Biochemist: The target is a MOSC domain-containing protein from Polynucleobacter: MPHIHSIYIAPFAGKAMLQIPSAEIIAGEGIKGDRYATSQGAFSGSIPTKIRHISLIATSGIDDANQALKNLISKPFLEAETRRNIVMQNISAQDLNDLVGVVFYLGRLKFKGIELCTPCERPAKLLGRIHFLDAFENRGGLRAEAYESGVLSCGNTLSIVRPNSL

The starting design is a 77-residue minibinder: LKELEGAEVFPMTDSQAFDFMEDVVYPMGVLSEEEIEKNEEYVIKEYKLENGMKVYVKAQKDPTGKEDYIVYIKPEN

Predicted starting complex, target first:
Amino acid sequence: MPHIHSIYIAPFAGKAMLQIPSAEIIAGEGIKGDRYATSQGAFSGSIPTKIRHISLIATSGIDDANQALKNLISKPFLEAETRRNIVMQNISAQDLNDLVGVVFYLGRLKFKGIELCTPCERPAKLLGRIHFLDAFENRGGLRAEAYESGVLSCGNTLSIVRPNSL
Amino acid sequence: LKELEGAEVFPMTDSQAFDFMEDVVYPMGVLSEEEIEKNEEYVIKEYKLENGMKVYVKAQKDPTGKEDYIVYIKPEN
Repeated sequence: MPHIHSIYIAPFAGKAMLQIPSAEIIAGEGIKGDRYATSQGAFSGSIPTKIRHISLIATSGIDDANQALKNLISKPFLEAETRRNIVMQNISAQDLNDLVGVVFYLGRLKFKGIELCTPCERPAKLLGRIHFLDAFENRGGLRAEAYESGVLSCGNTLSIVRPNSL
Repeated sequence: LKELEGAEVFPMTDSQAFDFMEDVVYPMGVLSEEEIEKNEEYVIKEYKLENGMKVYVKAQKDPTGKEDYIVYIKPEN
């Protein structure tokens, strides 16, 4: 079964991601304590913000990215370095990508896939950060909207059918 | 602004700019972040990176939603 392997948050934009054992989801906002839920000013001042409540990435995608880079970097990318909130296990990057526009459940909580995480290559190349983008092509993760408040924990399953409330 | 002269210009959607900041700028190490211009139409922030490069991000309201942000990258000297 696809399930949550690990959970990460950062309290402010640009801060390192910290692993947490469980996350309080706030419907319409994101993860309590994460920069998405608390970041008020960076890109929100003049334009209605796109929905960025949570981000998900597959461990298989991280593993494949690291295999692609094995001769170019001295250390593999860690889960925290992806800056995604929810690291999923037992799901392919392609199957995660297929959740765009799809309602799904993590544990008992309702979400909807919104879009893939796909940074532009040209500006990254100018800054010398192209290897990360190349390695994570089509496996960079999914952004989703949170519809229901509650707690997510490691081991909670992903399903496209609402689980029993009990 | 004089700081933007000679910069490469990258219009971005809101999602593209967010992904660029999270996957490119922040991981490279940011030494400073400053608002260099702000008015009713837009805000421009300057990001100084550990490698000596500078990135400028203009946030604006774009009716099409295709250019909610414009990223400017000055080549090194």

Where do they meet?

Structural biologist: The structures and binding outcomes are all computed by a model, not measured. The binder's first helix lays acidic side chains against the target's Arg35, Arg52, Arg83, Arg84 and Arg143. Nonpolar groups from that helix and the binder's strands cover target Phe43, Pro123, Leu126 and Leu127.

Biochemist: How would Tyr26 to Val in the binder change the interaction?

Structural biologist: It likely wouldn't, by the prediction. The helix tyrosine lies against target Ala13 and Gly14, whereas the shorter valine touches target Arg83, perhaps an even trade. The starting design remains the current lead.

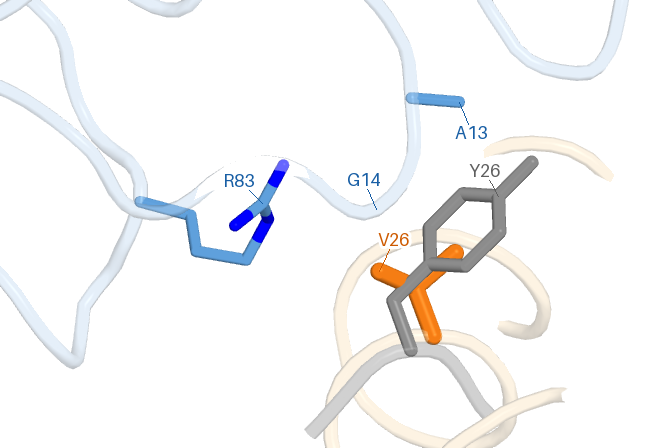
Tyr26 to Val near target Ala13, Gly14 and Arg83, with the old side chain gray, the new one orange and target residues blue. Only one of the repeated predictions is pictured each time, with dashes for its possible hydrogen bonds; the text follows the consensus of the predictions, so the two can differ.

Biochemist: Does Tyr26 to Gln with Met28 to Val improve affinity?

Structural biologist: No, predicted affinity is steady. Glutamine still meets target Ala13 and hydrogen-bonds to the Gly14 backbone. Valine keeps methionine's contact with target Arg129 but misses Leu127. Position 26 seems not to need a ring.

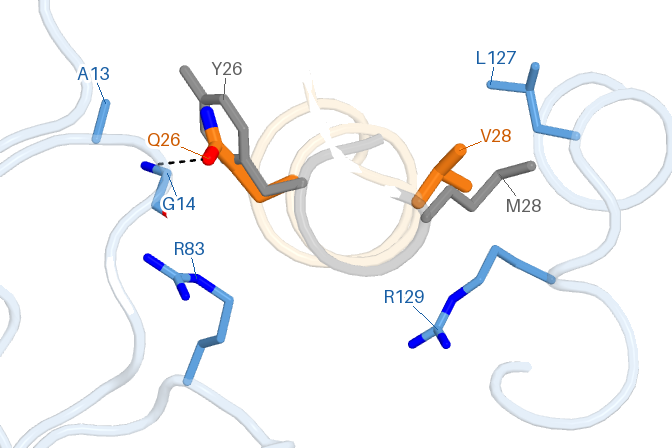
Tyr26 to Gln and Met28 to Val near target Ala13, Gly14, Arg83, Leu127 and Arg129.

Biochemist: Does the variant with Tyr47 to Asn and Asp68 to Gly gain or lose affinity against the current lead?

Structural biologist: It loses predicted affinity. Tyr47 only grazes target Phe43, and Asn47, Asp68 and Gly68 make no lasting target contact. Elsewhere, binder Asp14 loses its salt bridge to target Arg52. Removing a ring from one strand and putting flexible glycine in another might loosen the sheet.

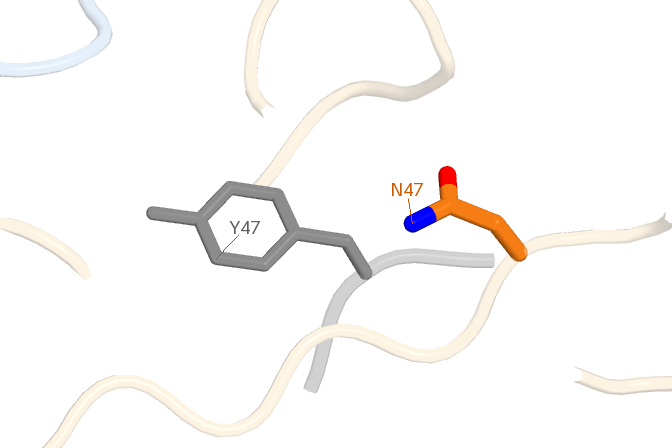
Tyr47 to Asn, with the old binder laid onto the new pose and no target residue near enough to draw.

Biochemist: Would I regret ordering Gln16 to Arg?

Structural biologist: Not really; modelled binding is unchanged. Either side chain rests on target Cys120 from the first helix, and the added charge finds no salt-bridge partner.

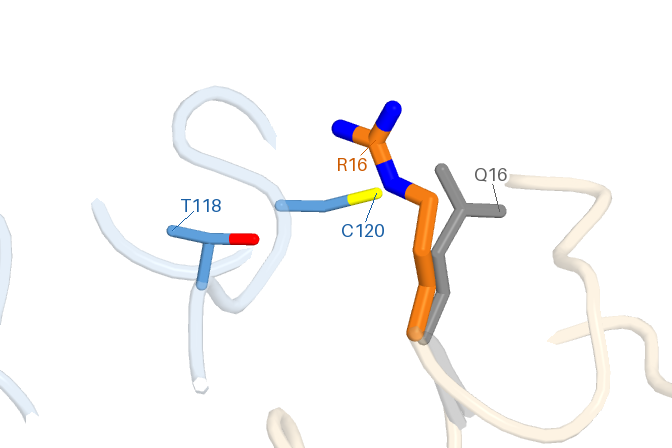
Gln16 to Arg near target Thr118 and Cys120.

Biochemist: Does Phe10 to Val with Phe18 to Glu sacrifice binding strength?

Structural biologist: No, computed strength is preserved. On the first strand, valine keeps target Pro123 but gives up Arg122 and Leu126. In the helix, glutamate keeps target Tyr36 and exchanges packing on Arg52 for a salt bridge to Arg143. Charge pairing may offset the lost aromatic surface.

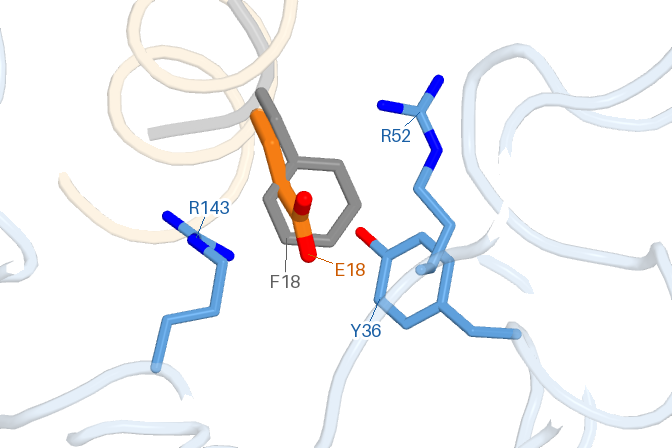
Phe18 to Glu near target Tyr36, Arg52 and Arg143.

Biochemist: True or false: Asp19 to Ser strengthens binding.

Structural biologist: False; predicted binding is essentially unchanged. This helix aspartate lies along target Cys117 to Pro119, hydrogen-bonds to the Thr118 backbone and pairs with Arg143. Serine retains Pro119 and hydrogen-bonds to Arg143, so a small neutral polar group apparently suffices.

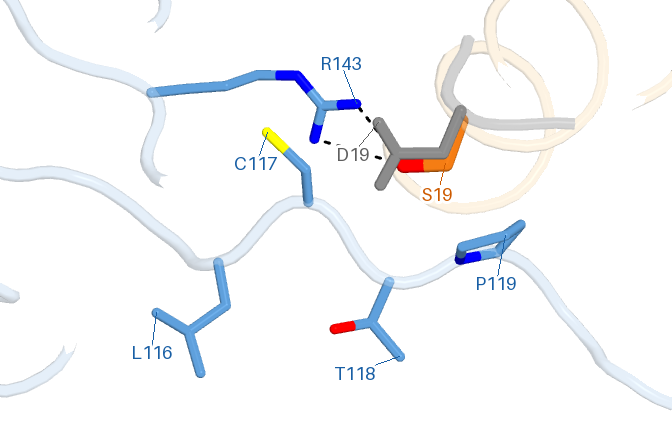
Asp19 to Ser near target Cys117, Thr118, Pro119 and Arg143.

Biochemist: What would Gln60 to Ile do to the interaction?

Structural biologist: Probably nothing, according to the model. Neither residue at this strand position holds a contact with the target, so the added hydrophobic surface goes unused.

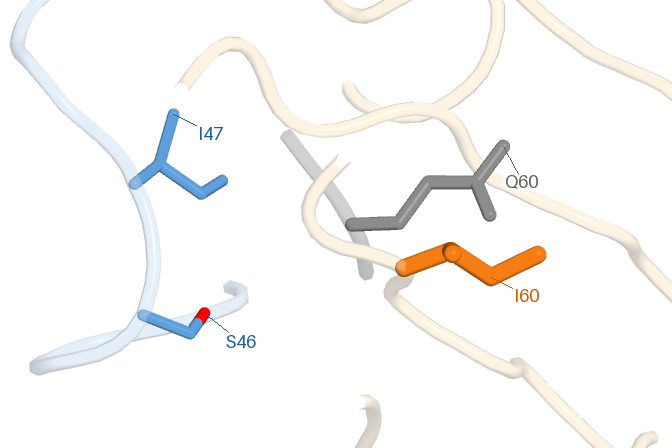
Gln60 to Ile with target Ser46 and Ile47.

Biochemist: Is affinity improved by Glu22 to Asp with Met28 to Phe?

Structural biologist: No, predicted affinity drops sharply, and the model cannot place the binder reliably. In the current lead, Glu22 bridges target Arg35 and Arg83, while Met28 lies on Leu127 and Arg129. Aspartate may fall short, or the rigid ring may fit badly, but there are no trustworthy new contacts to decide between them.

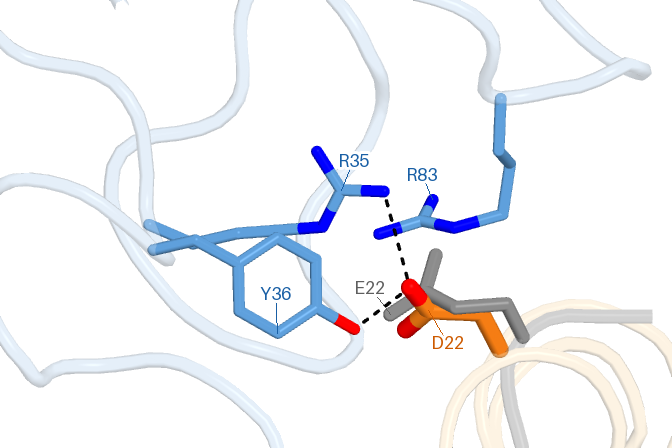
Glu22 to Asp with target Arg35, Tyr36 and Arg83.

Biochemist: Is affinity gained or lost with Ala59 to Ile and Asp68 to Pro?

Structural biologist: Neither; computed affinity is conserved. From its strand, isoleucine reaches target Phe43, which alanine does not, yet the variant gains nothing overall. Proline, like aspartate, stays clear of the target.

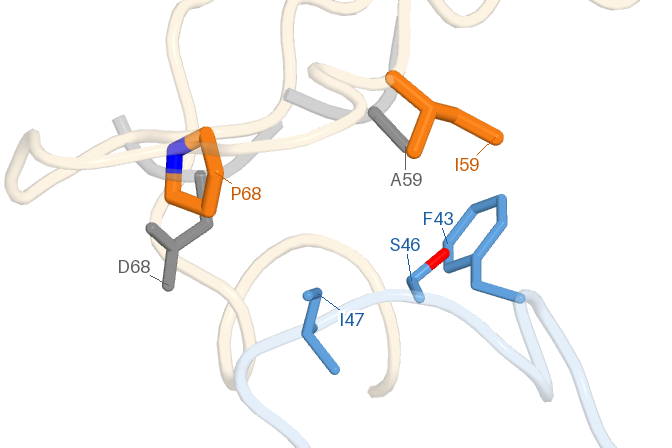
Ala59 to Ile and Asp68 to Pro with target Phe43, Ser46 and Ile47.

Biochemist: Is Lys45 to Arg a substitution I'd regret?

Structural biologist: Not really; binding is expected to stay level. This strand position keeps its positive charge, and neither side chain settles against the target.

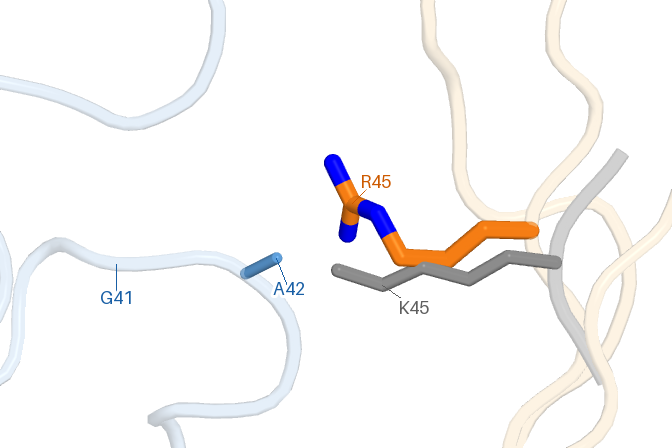
Lys45 to Arg with target Gly41 and Ala42.

Biochemist: Does Asp23 to Glu with Met28 to Asn cost binding strength?

Structural biologist: Yes, predicted strength is sacrificed. Glutamate keeps aspartate's salt bridge to target Arg84 and adds one to Arg143, but leaves Phe132. Asparagine replaces methionine's packing on target Leu127 and Arg129 with a hydrogen bond to the Leu127 backbone. Lost nonpolar cover may outweigh the new polar bonds, though either substitution could be responsible.

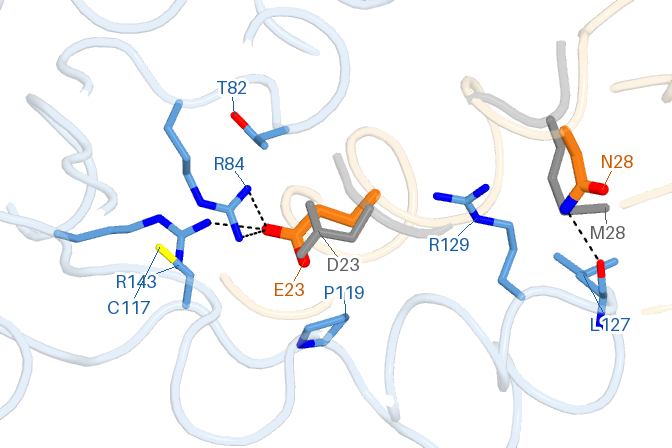
Asp23 to Glu and Met28 to Asn near target Arg84, Pro119, Leu127, Arg129 and Arg143.

Biochemist: True or false: Phe18 to Tyr with Asp23 to Tyr strengthens binding.

Structural biologist: False; modelled binding gets weaker. Tyr18 keeps target Tyr36 and Arg52 and adds Arg143. Tyr23 forfeits the salt bridge to target Arg84 and only brushes its surroundings. I suspect that lost charge pair, but the substitutions come together. The starting design is still the current lead.

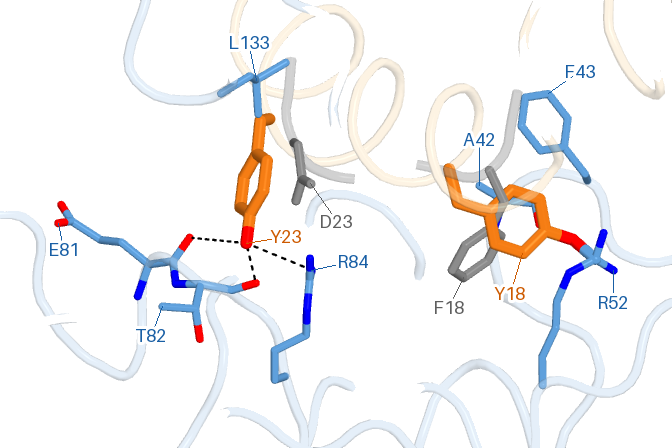
Asp23 to Tyr and Phe18 to Tyr near target Arg52, Thr82, Arg84 and Leu133.

Biochemist: How would Ile44 to Val with Asn51 to Ser change the interaction?

Structural biologist: They are predicted to strengthen it, and this variant becomes the current lead. Strand position 44 engages the target in neither form, and serine loses the loop asparagine's glancing touch on target Leu127, so direct contacts don't explain the gain. The binder may settle differently: its Tyr26, Ala59 and Pro75 now meet target Arg83, Phe43 and Leu126, respectively.

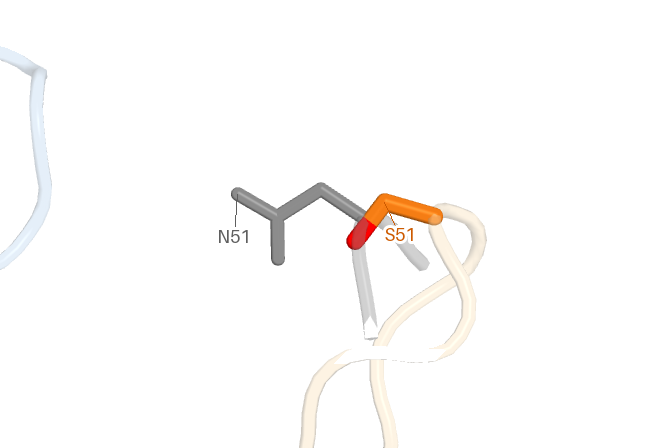
Asn51 to Ser, with the old binder laid onto the new pose and no target residue near enough to draw.

Biochemist: Does Gln16 to Glu with Tyr69 to Phe improve affinity?

Structural biologist: No, computed affinity drops, so the current lead stays. Glutamate still rests on target Cys120 without forming a salt bridge. On the last strand, Phe69 loses tyrosine's contact with target Phe43, and binder Pro75 leaves target Leu126 and Leu127. The lost packing may matter, but I can't assign it to either substitution.

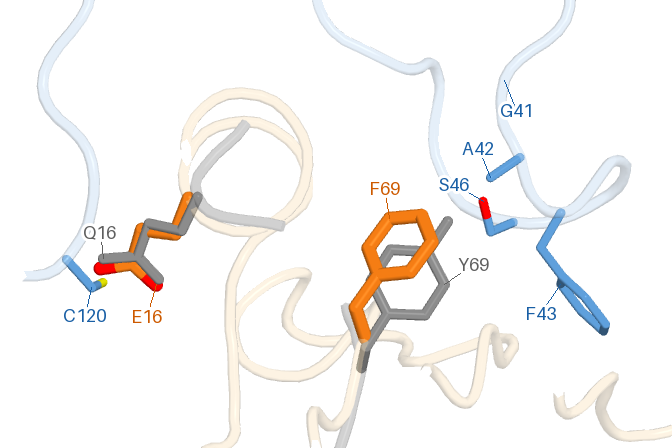
Tyr69 to Phe and Gln16 to Glu with target Phe43, Ser46 and Cys120.

Biochemist: Does Phe20 to Leu gain or lose affinity against the current lead?

Structural biologist: It gains predicted affinity and is carried forward. The helix phenylalanine presses on target Pro123 and Leu127, while leucine merely skims Pro123. Binder Ile73 now reaches target Leu127. Perhaps the smaller side chain lets its neighbours seat better; its own contacts don't account for the gain.

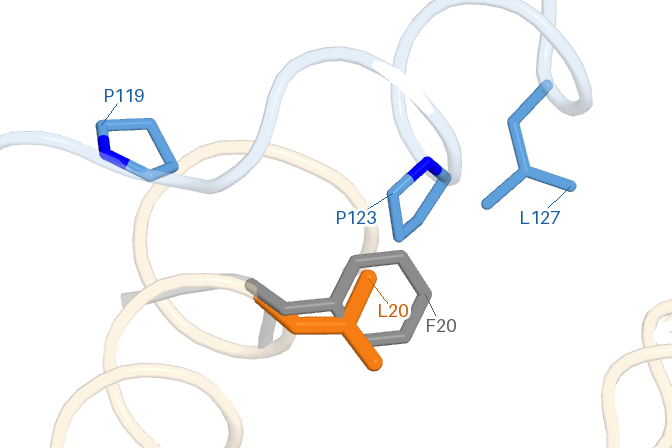
Phe20 to Leu near target Pro119, Pro123 and Leu127.

Biochemist: Would I regret ordering Glu67 to Gln with Tyr69 to Phe?

Structural biologist: No, modelled binding improves, and both are kept. Loop position 67 sheds a negative charge but makes no stable target contact either way. Tyr69 by now only grazes target Ser46, whereas Phe69 sits against Phe43 and Ser46, plausibly a better nonpolar fit. Tyr69 to Phe also appears in the weaker variant with Glu16, so its effect may depend on context, and it cannot take sole credit.

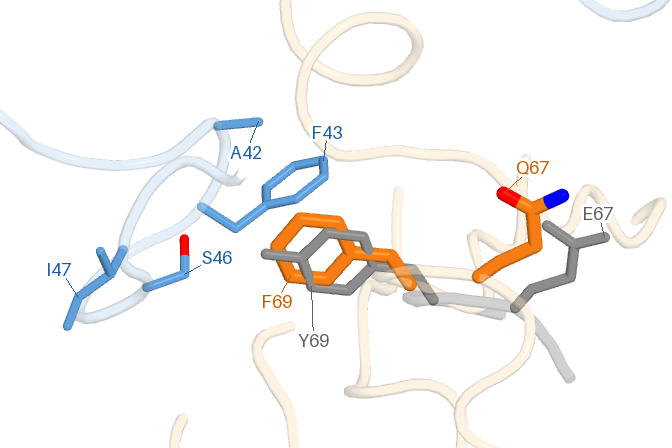
Tyr69 to Phe and Glu67 to Gln with target Ala42, Phe43, Ser46 and Ile47.

Biochemist: Which design is best overall?

Structural biologist: That last variant, which carries Phe20 to Leu, Ile44 to Val, Asn51 to Ser, Glu67 to Gln and Tyr69 to Phe. It is predicted to bind far better than the start, with a confidently modelled interface.

Its sequence is: LKELEGAEVFPMTDSQAFDLMEDVVYPMGVLSEEEIEKNEEYVVKEYKLESGMKVYVKAQKDPTGKQDFIVYIKPEN

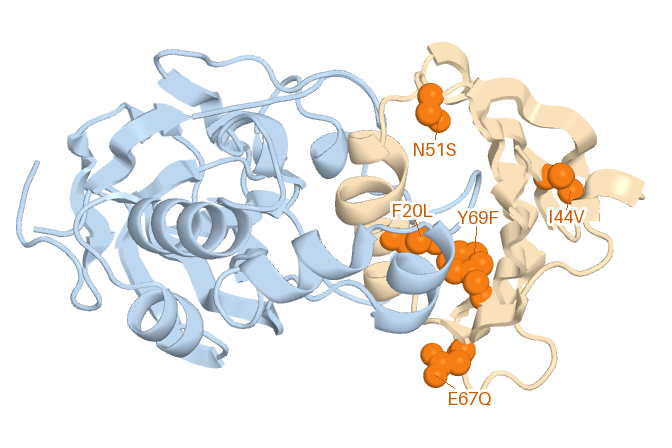
The final complex, with the target pale blue, the binder pale orange and side chains that differ from the start as orange spheres.

Biochemist: So what does this target want from a binder?

Structural biologist: The predictions favor an acidic helix facing its arginines: binder Asp14 with target Arg52, Glu22 with Arg35 and Arg83, and Asp23 with Arg84. Binder Asp19 pairs with target Arg143, though serine also serves.

They also favor nonpolar cover on two patches. Binder Phe10, Val24, Met28, Val55, Ile73 and Pro75 share the target helix spanning Arg122 to Arg129, while binder Ala17, Val43, Val57, Ala59, Phe69 and Val71 surround target Phe43. Binder position 20 does better with leucine than phenylalanine, and position 26 tolerates smaller residues.

They disfavor the variants that shorten Glu22, replace Asp23, put phenylalanine or asparagine at 28, combine Asn47 with Gly68, or combine Glu16 with Phe69. All of those involve paired substitutions, so the blame on any single residue remains an inference.